# Designing a minibinder against a Streptomyces N-acetyltransferase

The target is an N-acetyltransferase from Streptomyces, with this sequence: MTTTPPTTPPPLRTERLDFTPYRPEDEDHFVALLRNEVVCRWMGQDQVPEPDLRTLYKAIFTDVYPQRLFDAWGIWHEGAYIGHAECKKTGNVDGHELIAALLPEYWGKGFGTEVVHGLMRHAADNLGLKEVYGMVGAENEASLALCRRLNARHVRDVVGEDGTVTKMILIPLTDTA

The starting design, a minibinder, is: MSKELFELLKKELEKKRKKLKESGIEPTAENLKEPNSFIARFLFGTYKDTPEIKELIKKIINQ

This is the structural model for those sequences.
Amino acid sequence: MTTTPPTTPPPLRTERLDFTPYRPEDEDHFVALLRNEVVCRWMGQDQVPEPDLRTLYKAIFTDVYPQRLFDAWGIWHEGAYIGHAECKKTGNVDGHELIAALLPEYWGKGFGTEVVHGLMRHAADNLGLKEVYGMVGAENEASLALCRRLNARHVRDVVGEDGTVTKMILIPLTDTA
Amino acid sequence: MSKELFELLKKELEKKRKKLKESGIEPTAENLKEPNSFIARFLFGTYKDTPEIKELIKKIINQ
């Protein structure tokens, strides 16, 4: 075990991906990902001013990690930053939500599925959870197909003020094979 | 919560209040706290019931 302070989540590893706790020097990666217009659209998130994203990033080190508020990682493939992952309570659900975003050039390669499996393993093994949740845009067919393969249960629809529909999905952690 | 993070939360809540009012919907503690943005998901899943956040939400509702 490293001599690093114990306030970061454990790093994770999947077949191809490293989930690495953020470092101050990773700020531009985080900002670029979340300013990406395609990523924001996929997430159902309005564009966020860059200074606000930098404030949020600094909060990881001043608030999130020191107080263990939730788990957050950068996702790396062969040394390249490709995305962001969280496992946390959000208020959308009575439970933990898995949140992930990948740069568009890494879509369609099975990485999204791999990220979800890595987060599910973390939730089960490190947090002792029996289920987790996802908020999936109703038009996100790839994510919905993944949810079906995971025996996920639709909990309810959430309709935004602009008419967009997000599906609340429960993902069991005890029997997904 | 840092001062900068708290101001960001306040800005997000004021934005949500404005959108709700423009849609003809009265702001409530429940609908202001719906984490329907990345910033809101970052903040409300962790600080939803703190006294500071409760007081802020009261102030936003009563604007």

Every structure and binding outcome below is a computed prediction, and none has been measured.

## The central loop and its surroundings

The first mutant carries S2→Q and E4→Y near the binder's N-terminus and F42→L in its central loop. It comes out far behind the starting design in the prediction, with no reliable bound structure. Binder S2 and E4 only graze the target, whereas F42 rests in a hydrophobic pocket formed by target L56, A59, V64 and F70. Losing that ring is a plausible cause, though the substitutions cannot be separated.

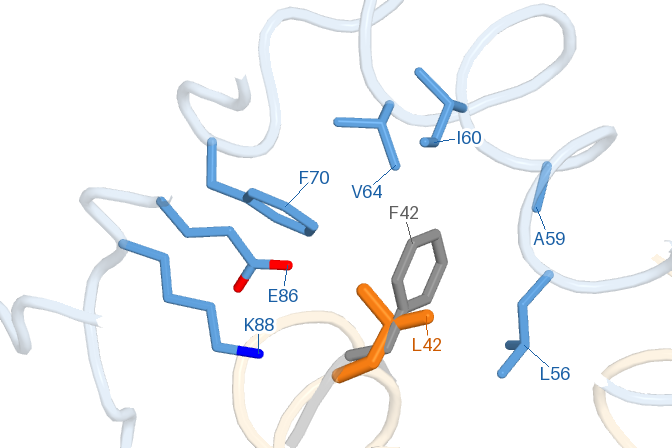
F42→L near target L56, A59, V64 and F70, with the old side chain in gray, the new one in orange and target residues in blue. Here and below, any dashes link polar atoms that lie close in one sampled model; the text counts only contacts that most of the models share.

With M1→G and F42→M, predicted affinity decreases. The binder's first residue hardly meets the target in either form. M42 still reaches target L56 and F70 but loses A59 and V64, suggesting that a flexible chain fills the pocket less well than a broad ring.

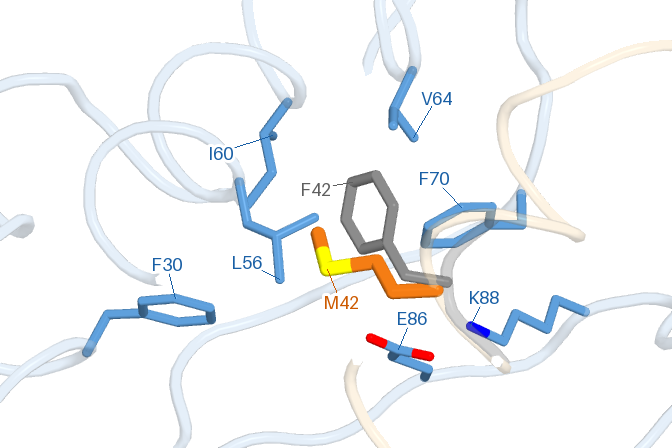
F42→M among target F30, L56, V64 and F70.

On its own, F42→I is predicted to weaken binding. Like methionine, isoleucine keeps target L56 and F70 and gives up A59 and V64. This mutant isolates position 42, and it suggests that the pocket needs size and shape as well as hydrophobicity. The starting sequence remains the working design.

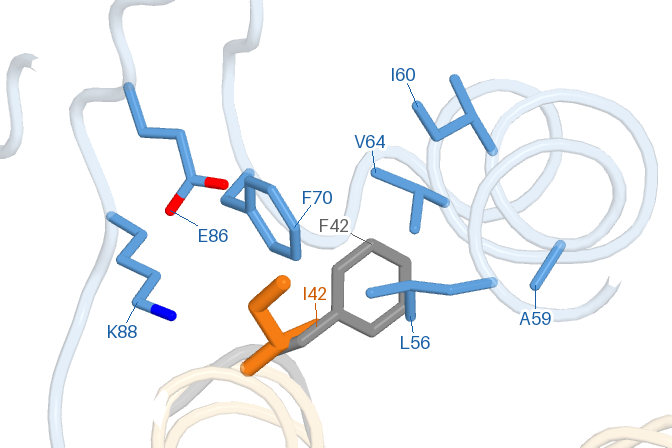
F42→I beside target L56, A59, V64 and F70.

Further along the binder loop, G45→M leaves predicted affinity essentially unchanged. Where glycine scarcely reaches the target, methionine lies against target F70, K88, K89 and T90. However, binder R41 loses its backbone hydrogen bond to target K88 and its packing on I99. The gains and losses may cancel, and the substitution is not kept.

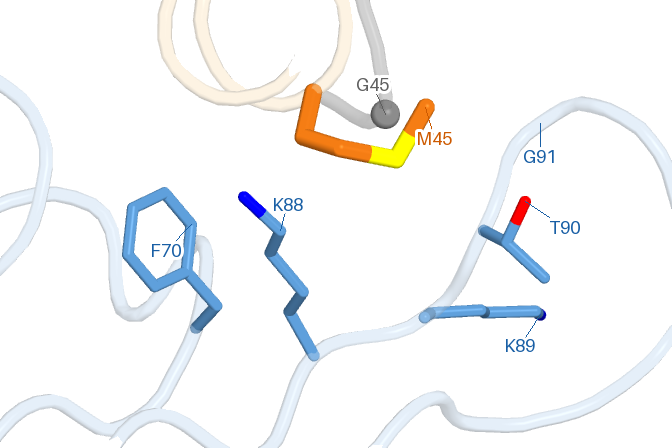
G45→M with target F70, K88, K89 and T90.

K11→R and L20→M, both in the binder's first helix, finish level with the working design in the prediction. Arginine preserves the salt bridge that lysine makes to target D52, as expected when one positive side chain replaces another. M20 merely brushes target E161. Neither is retained.

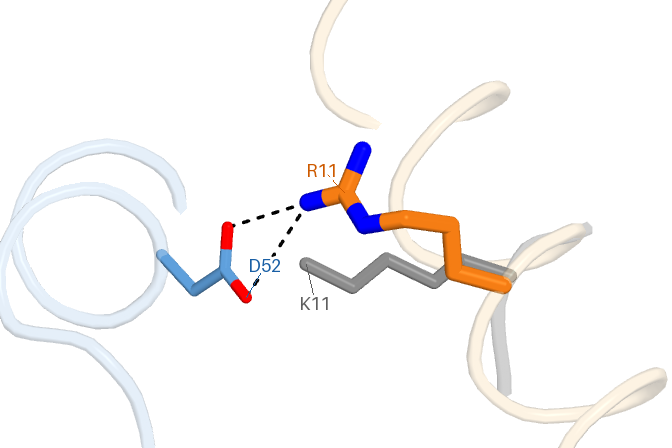
K11→R next to target D52.

Combining the loop substitutions I25→Q and R41→Y is predicted to weaken binding. Binder position 25 has no persistent target contact before or after. Y41 keeps the backbone hydrogen bond to target K88 and the packing on I99, but trades arginine's salt bridge with target E97 for a neutral hydrogen bond and packing. The lost charge may matter, although an effect of Q25 on the binder's fold cannot be excluded.

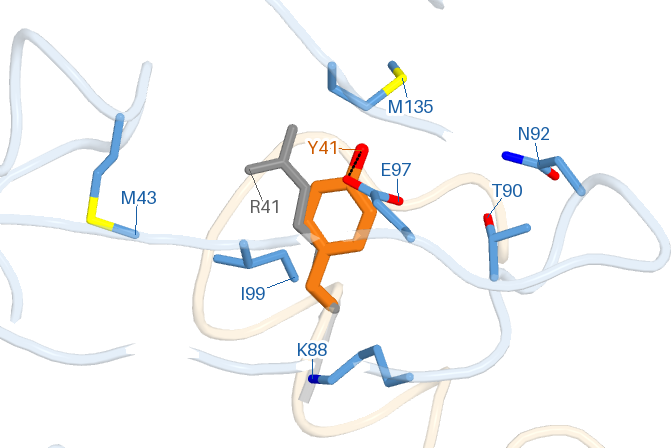
R41→Y near target K88, E97 and I99.

For E4→K, L5→Y and F42→Y together, predicted affinity decreases sharply, and no dependable complex emerges. In the working design, binder E4 skims target T55, its helix neighbor L5 sits on target A59, and F42 occupies the pocket. Tyrosine adds bulk at position 5 and a polar hydroxyl at position 42, and either could disturb a close hydrophobic fit.

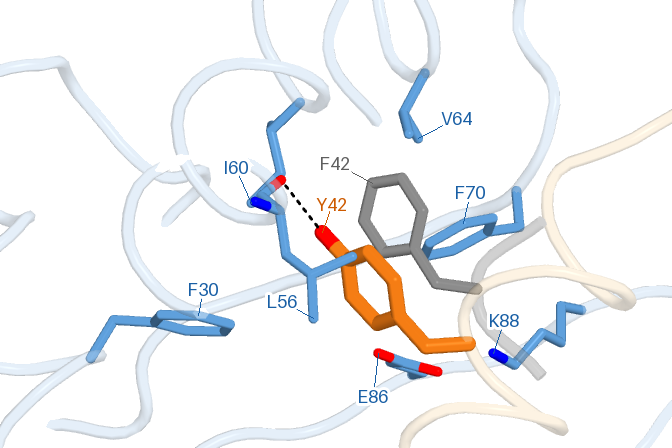
F42→Y among target L56, I60, V64 and F70.

## The first helix and the loop's flanks

Taken alone, E4→K makes no appreciable difference to predicted binding and is not adopted. Lysine, like glutamate, only skims target T55. Since this charge reversal is tolerated, the previous mutant's loss probably comes from one or both tyrosines.

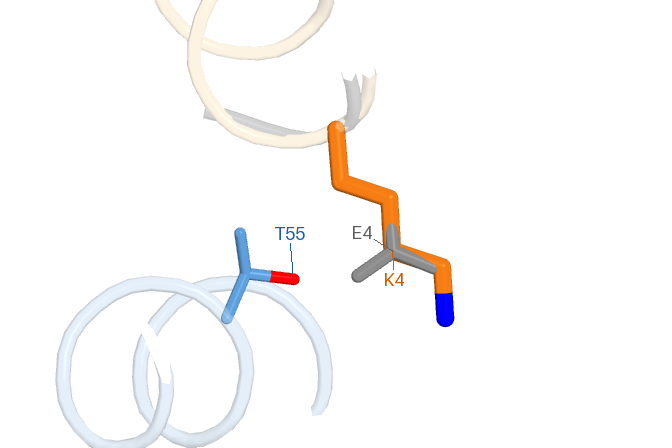
E4→K beside target T55.

The mutant with E12→Y in the first helix and F44→Y in the central loop comes out ahead in the prediction. Binder E12 has no stable target contact, while Y12 hydrogen-bonds to target D52, offering a donor to a carboxylate that glutamate would tend to repel. Y44 settles against target T90 and G91, where phenylalanine only grazes T90. Nearby packing also shifts, with binder I39 and L43 reaching target L56 as F38 leaves it. Either tyrosine could be responsible, and both enter the working design.

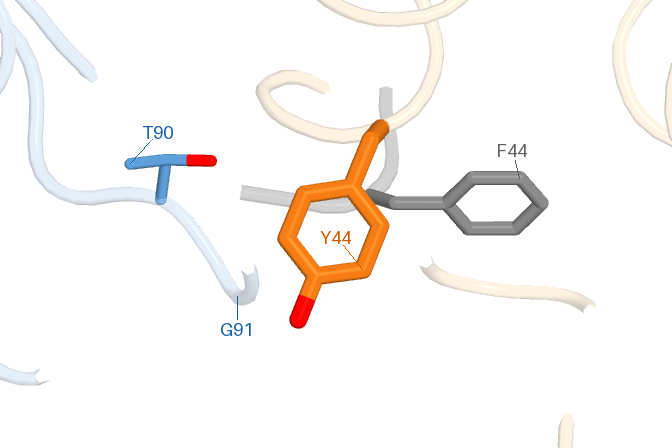
F44→Y with target T90 and G91.

L5→E, Y12→W and I39→M are together predicted to weaken binding greatly. Binder E5 still touches target A59 but brings a negative charge close to target D63. W12 packs against target V48 and gives up the hydrogen bond to D52. In the loop, M39 keeps isoleucine's packing on target V48 and L56 but loses a backbone hydrogen bond to Q45. Charge repulsion and lost hydrogen bonds could each contribute.

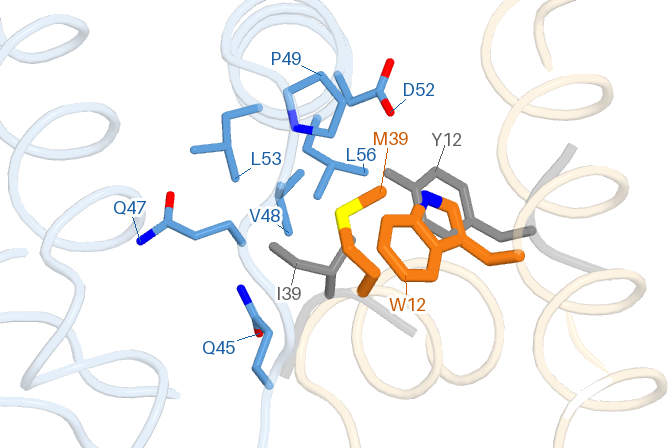
I39→M and Y12→W near target Q45, V48, D52 and L56.

## The face toward target D46 and E161

Predicted affinity increases with K16→L in the first helix and S37→R and A40→P in the central loop. Binder S37 simply rests on target Q45, whereas R37 forms salt bridges with target D46 and D162 and pairs its backbone with that of D46. P40 packs on target V48 and L56, where alanine makes no lasting contact, and its ring may also stiffen the loop. L16 gives up lysine's salt bridge to target E161.

The new loop contacts plausibly outweigh that loss, though no one substitution can claim the gain. All three pass into the working design.

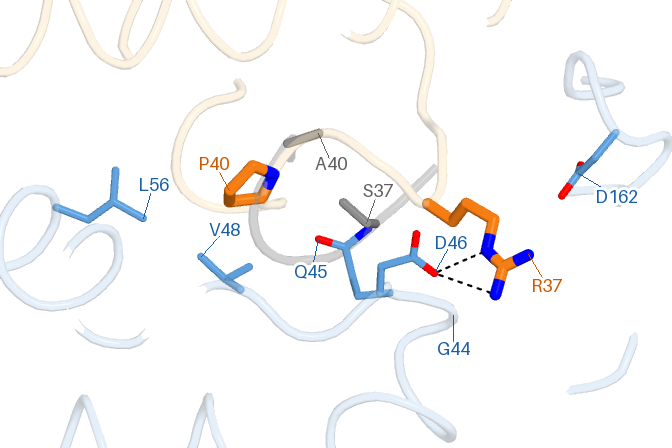
S37→R and A40→P near target D46, V48, L56 and D162, with the old binder laid onto the new pose.

A mutant bearing L5→G, I25→A and R41→E falls far behind in the prediction. The binder shifts on the target. G5 loses leucine's packing on target A59 and D63, and A25 loses the contact that I25 makes with target E161 in this working design. E41 forms a salt bridge with target K88 but abandons arginine's packing and its hydrogen bonds involving target M43, Q45 and K88. An attractive charge pair seems unable to offset such widespread losses.

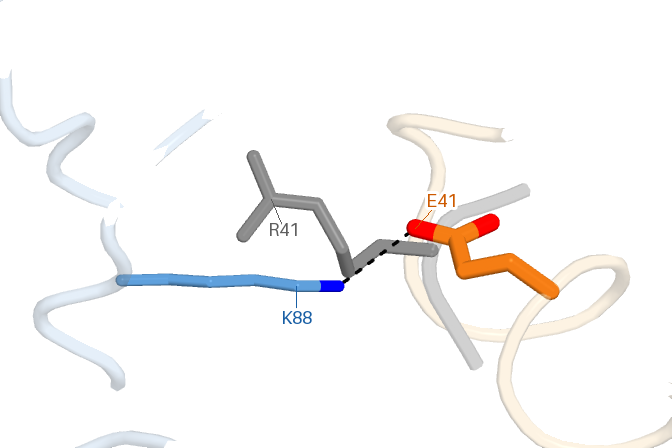
R41→E beside target K88, with the old binder laid onto the new pose.

The single loop substitution F38→H is predicted to strengthen binding. Binder F38 begins among hydrophobic target residues such as F30 and L34, but in the working design it lies against acidic E161. Histidine keeps a flat ring and adds nitrogens that hydrogen-bond to target D46 and E161, which likely suits these surroundings better. Binder K15 and E34 also gain salt bridges to target D46 and R156, respectively, although some loop contacts are lost. H38 joins the working design.

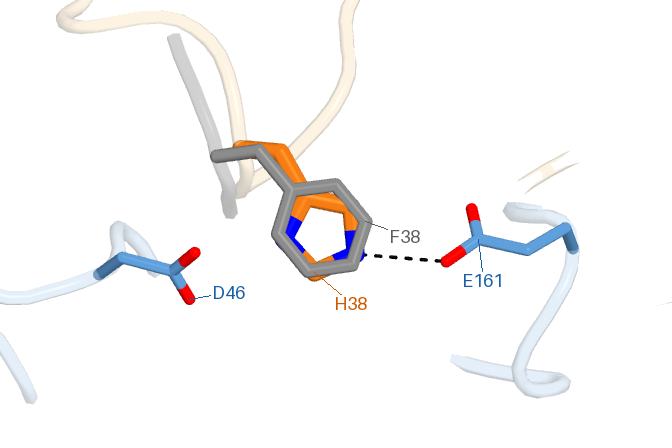
F38→H with target D46 and E161.

## The pocket, the target's K88 strand and the periphery

With R37→N and F42→V, the design comes out behind in the prediction. Binder N37 retains the backbone pairing with target D46 and hydrogen-bonds to D162, but cannot make the salt bridge to D46. F42 here spans target F30, L56, I60, V64 and F70, with a backbone hydrogen bond to K88, while valine touches only F30. An underfilled pocket fits the earlier isoleucine result, though the lost charge may add to the cost.

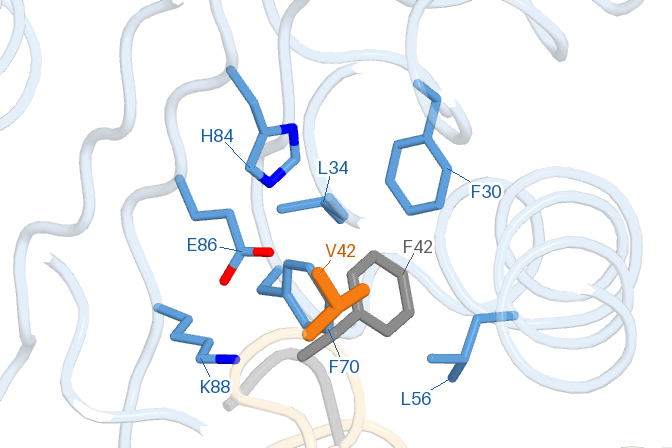
F42→V near target F30, L56, F70 and K88.

I60→V, in the binder's third helix, has no clear effect on predicted affinity. Neither side chain stays in contact with the target, so trimming a methyl group here probably alters little. The working design keeps isoleucine.

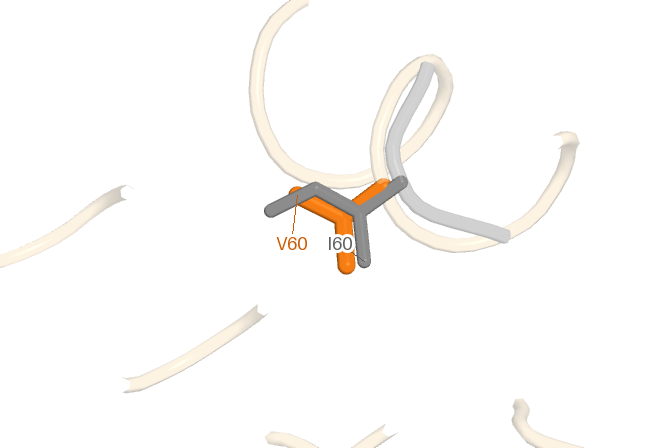
Binder I60→V, with no target residue close enough to be drawn.

The pair M1→Y and R41→V brings a large decrease in predicted affinity. The binder's first residue only brushes target D63 and Q67 in either form. V41 packs on target M43, Q45 and I99 and keeps the backbone hydrogen bonds to Q45 and K88, but cannot reproduce arginine's hydrogen bonds to the backbone of target M43 and M135. Binder F42 also loses its bond to target K88, and Y44 leaves T90. Position 41 is the likelier cause, perhaps because arginine's long, polar reach helps seat the loop.

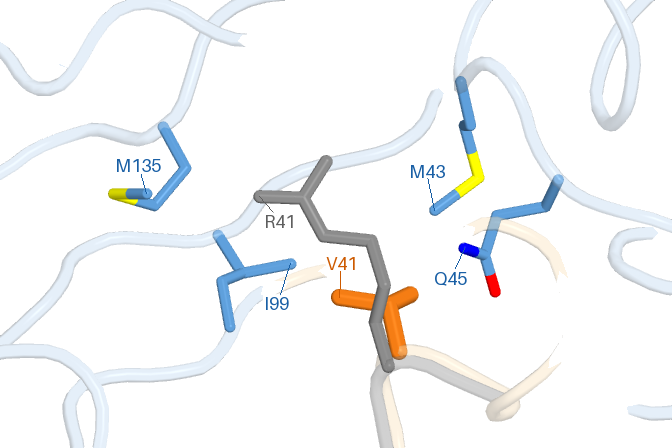
R41→V among target M43, Q45, I99 and M135.

In the first helix, E14→R comes out about even in the prediction and is not carried forward. Neither residue engages the target consistently. Adding positive charge seems to offer little without an acidic partner in reach.

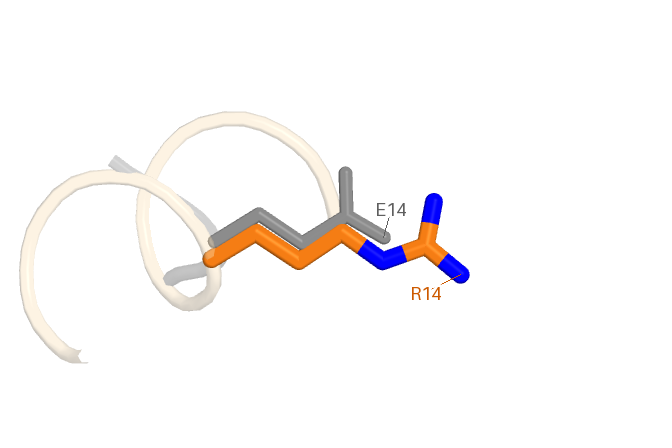
Binder E14→R, with no target residue near enough to be shown.

Together, L5→I, L8→E and Y44→V are predicted to weaken binding severely, leaving no trustworthy bound arrangement. In the working design, binder L5 covers target A59 and D63, and L8 lies on target D52, T55 and L56. Y44 rests on target T90 and makes a backbone hydrogen bond to K88. Glutamate would put a negative charge beside D52, and valine would reach less far than tyrosine. Without a reliable structure, these explanations remain conjecture.

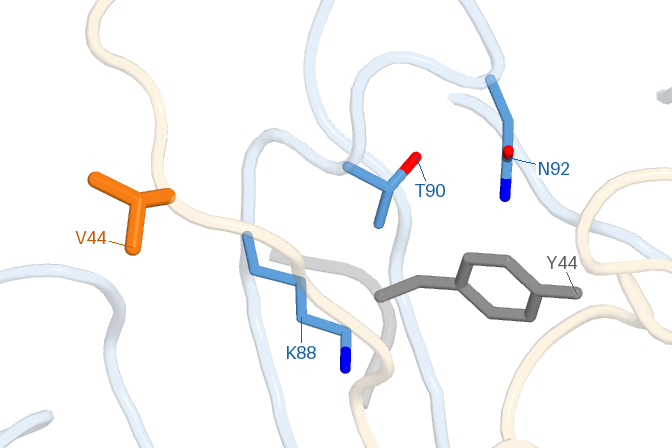
Y44→V near target K88, T90 and N92, with the mutant laid onto the earlier design's pose.

The combination S2→D, Y12→F and P35→L lands far behind in the prediction. Binder D2 gains a salt bridge to target K58 but loses serine's side-chain hydrogen bond to D63. F12 lacks the hydroxyl that bonds to target D52 and loses contact altogether. In the loop, P35 fits against target N92, M135 and V158, whereas leucine meets only G160. Binder N36 also loses its bond to target E161, and R37 its backbone pairing with D46, hinting that proline helps shape this stretch. Each substitution may share in the loss.

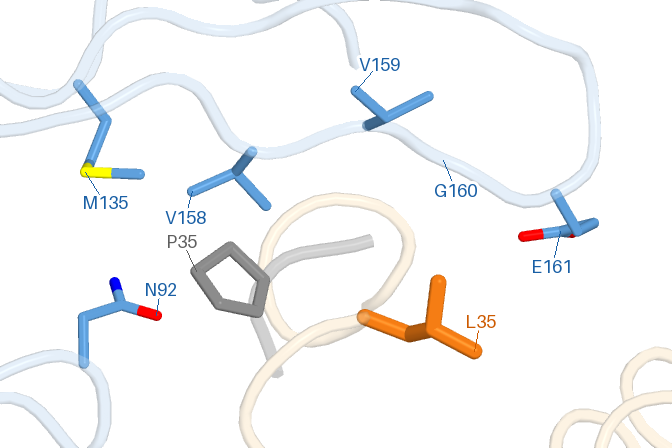
P35→L near target N92, M135, V158 and G160.

## The assembled interface

The best design overall carries E12→Y, K16→L, S37→R, F38→H, A40→P and F44→Y. It comes out far ahead of the start in the prediction, and its interface is modelled with confidence.

Its sequence is: MSKELFELLKKYLEKLRKKLKESGIEPTAENLKEPNRHIPRFLYGTYKDTPEIKELIKKIINQ

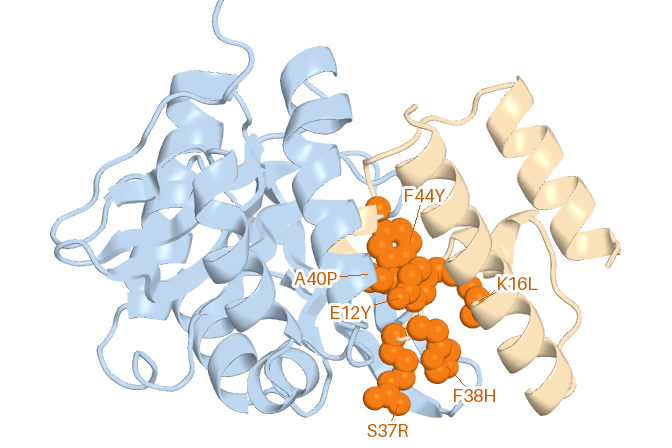
The whole final complex, with the target in pale blue, the binder in pale orange and side chains that differ from the start as orange spheres.

The predictions favor a central loop anchored by phenylalanine at binder position 42, filling the pocket lined by target F30, L56, I60, V64 and F70. They also favor arginine at binder position 41, where it can donate hydrogen bonds to the target backbone. Every mutant that replaces either residue falls behind, although only F42→I is tested alone.

Toward acidic target D46 and E161, the predictions favor hydrogen-bond donors and well-placed positive charge. Binder H38 has the most direct support, while R37 arrives as part of a group. The favored loop also has prolines at 35 and 40 for compact packing, and tyrosine at 44 against target T90.

Along the binder's first helix, the preferred pattern is leucine at 5 and 8 against the target helix running through L56 and A59, with a positive residue at 11 and tyrosine at 12 addressing target D52. The evidence for 5, 8 and 12 comes from combined substitutions and is less certain.

The predictions argue against smaller side chains at binder 42, the loss of hydrogen-bond donors at 12 or 41, and acidic residues at 5 or 8, close to target D63 and D52. Binder positions 4, 14 and 60 tolerate the substitutions tested there alone, but show no predicted gain from them.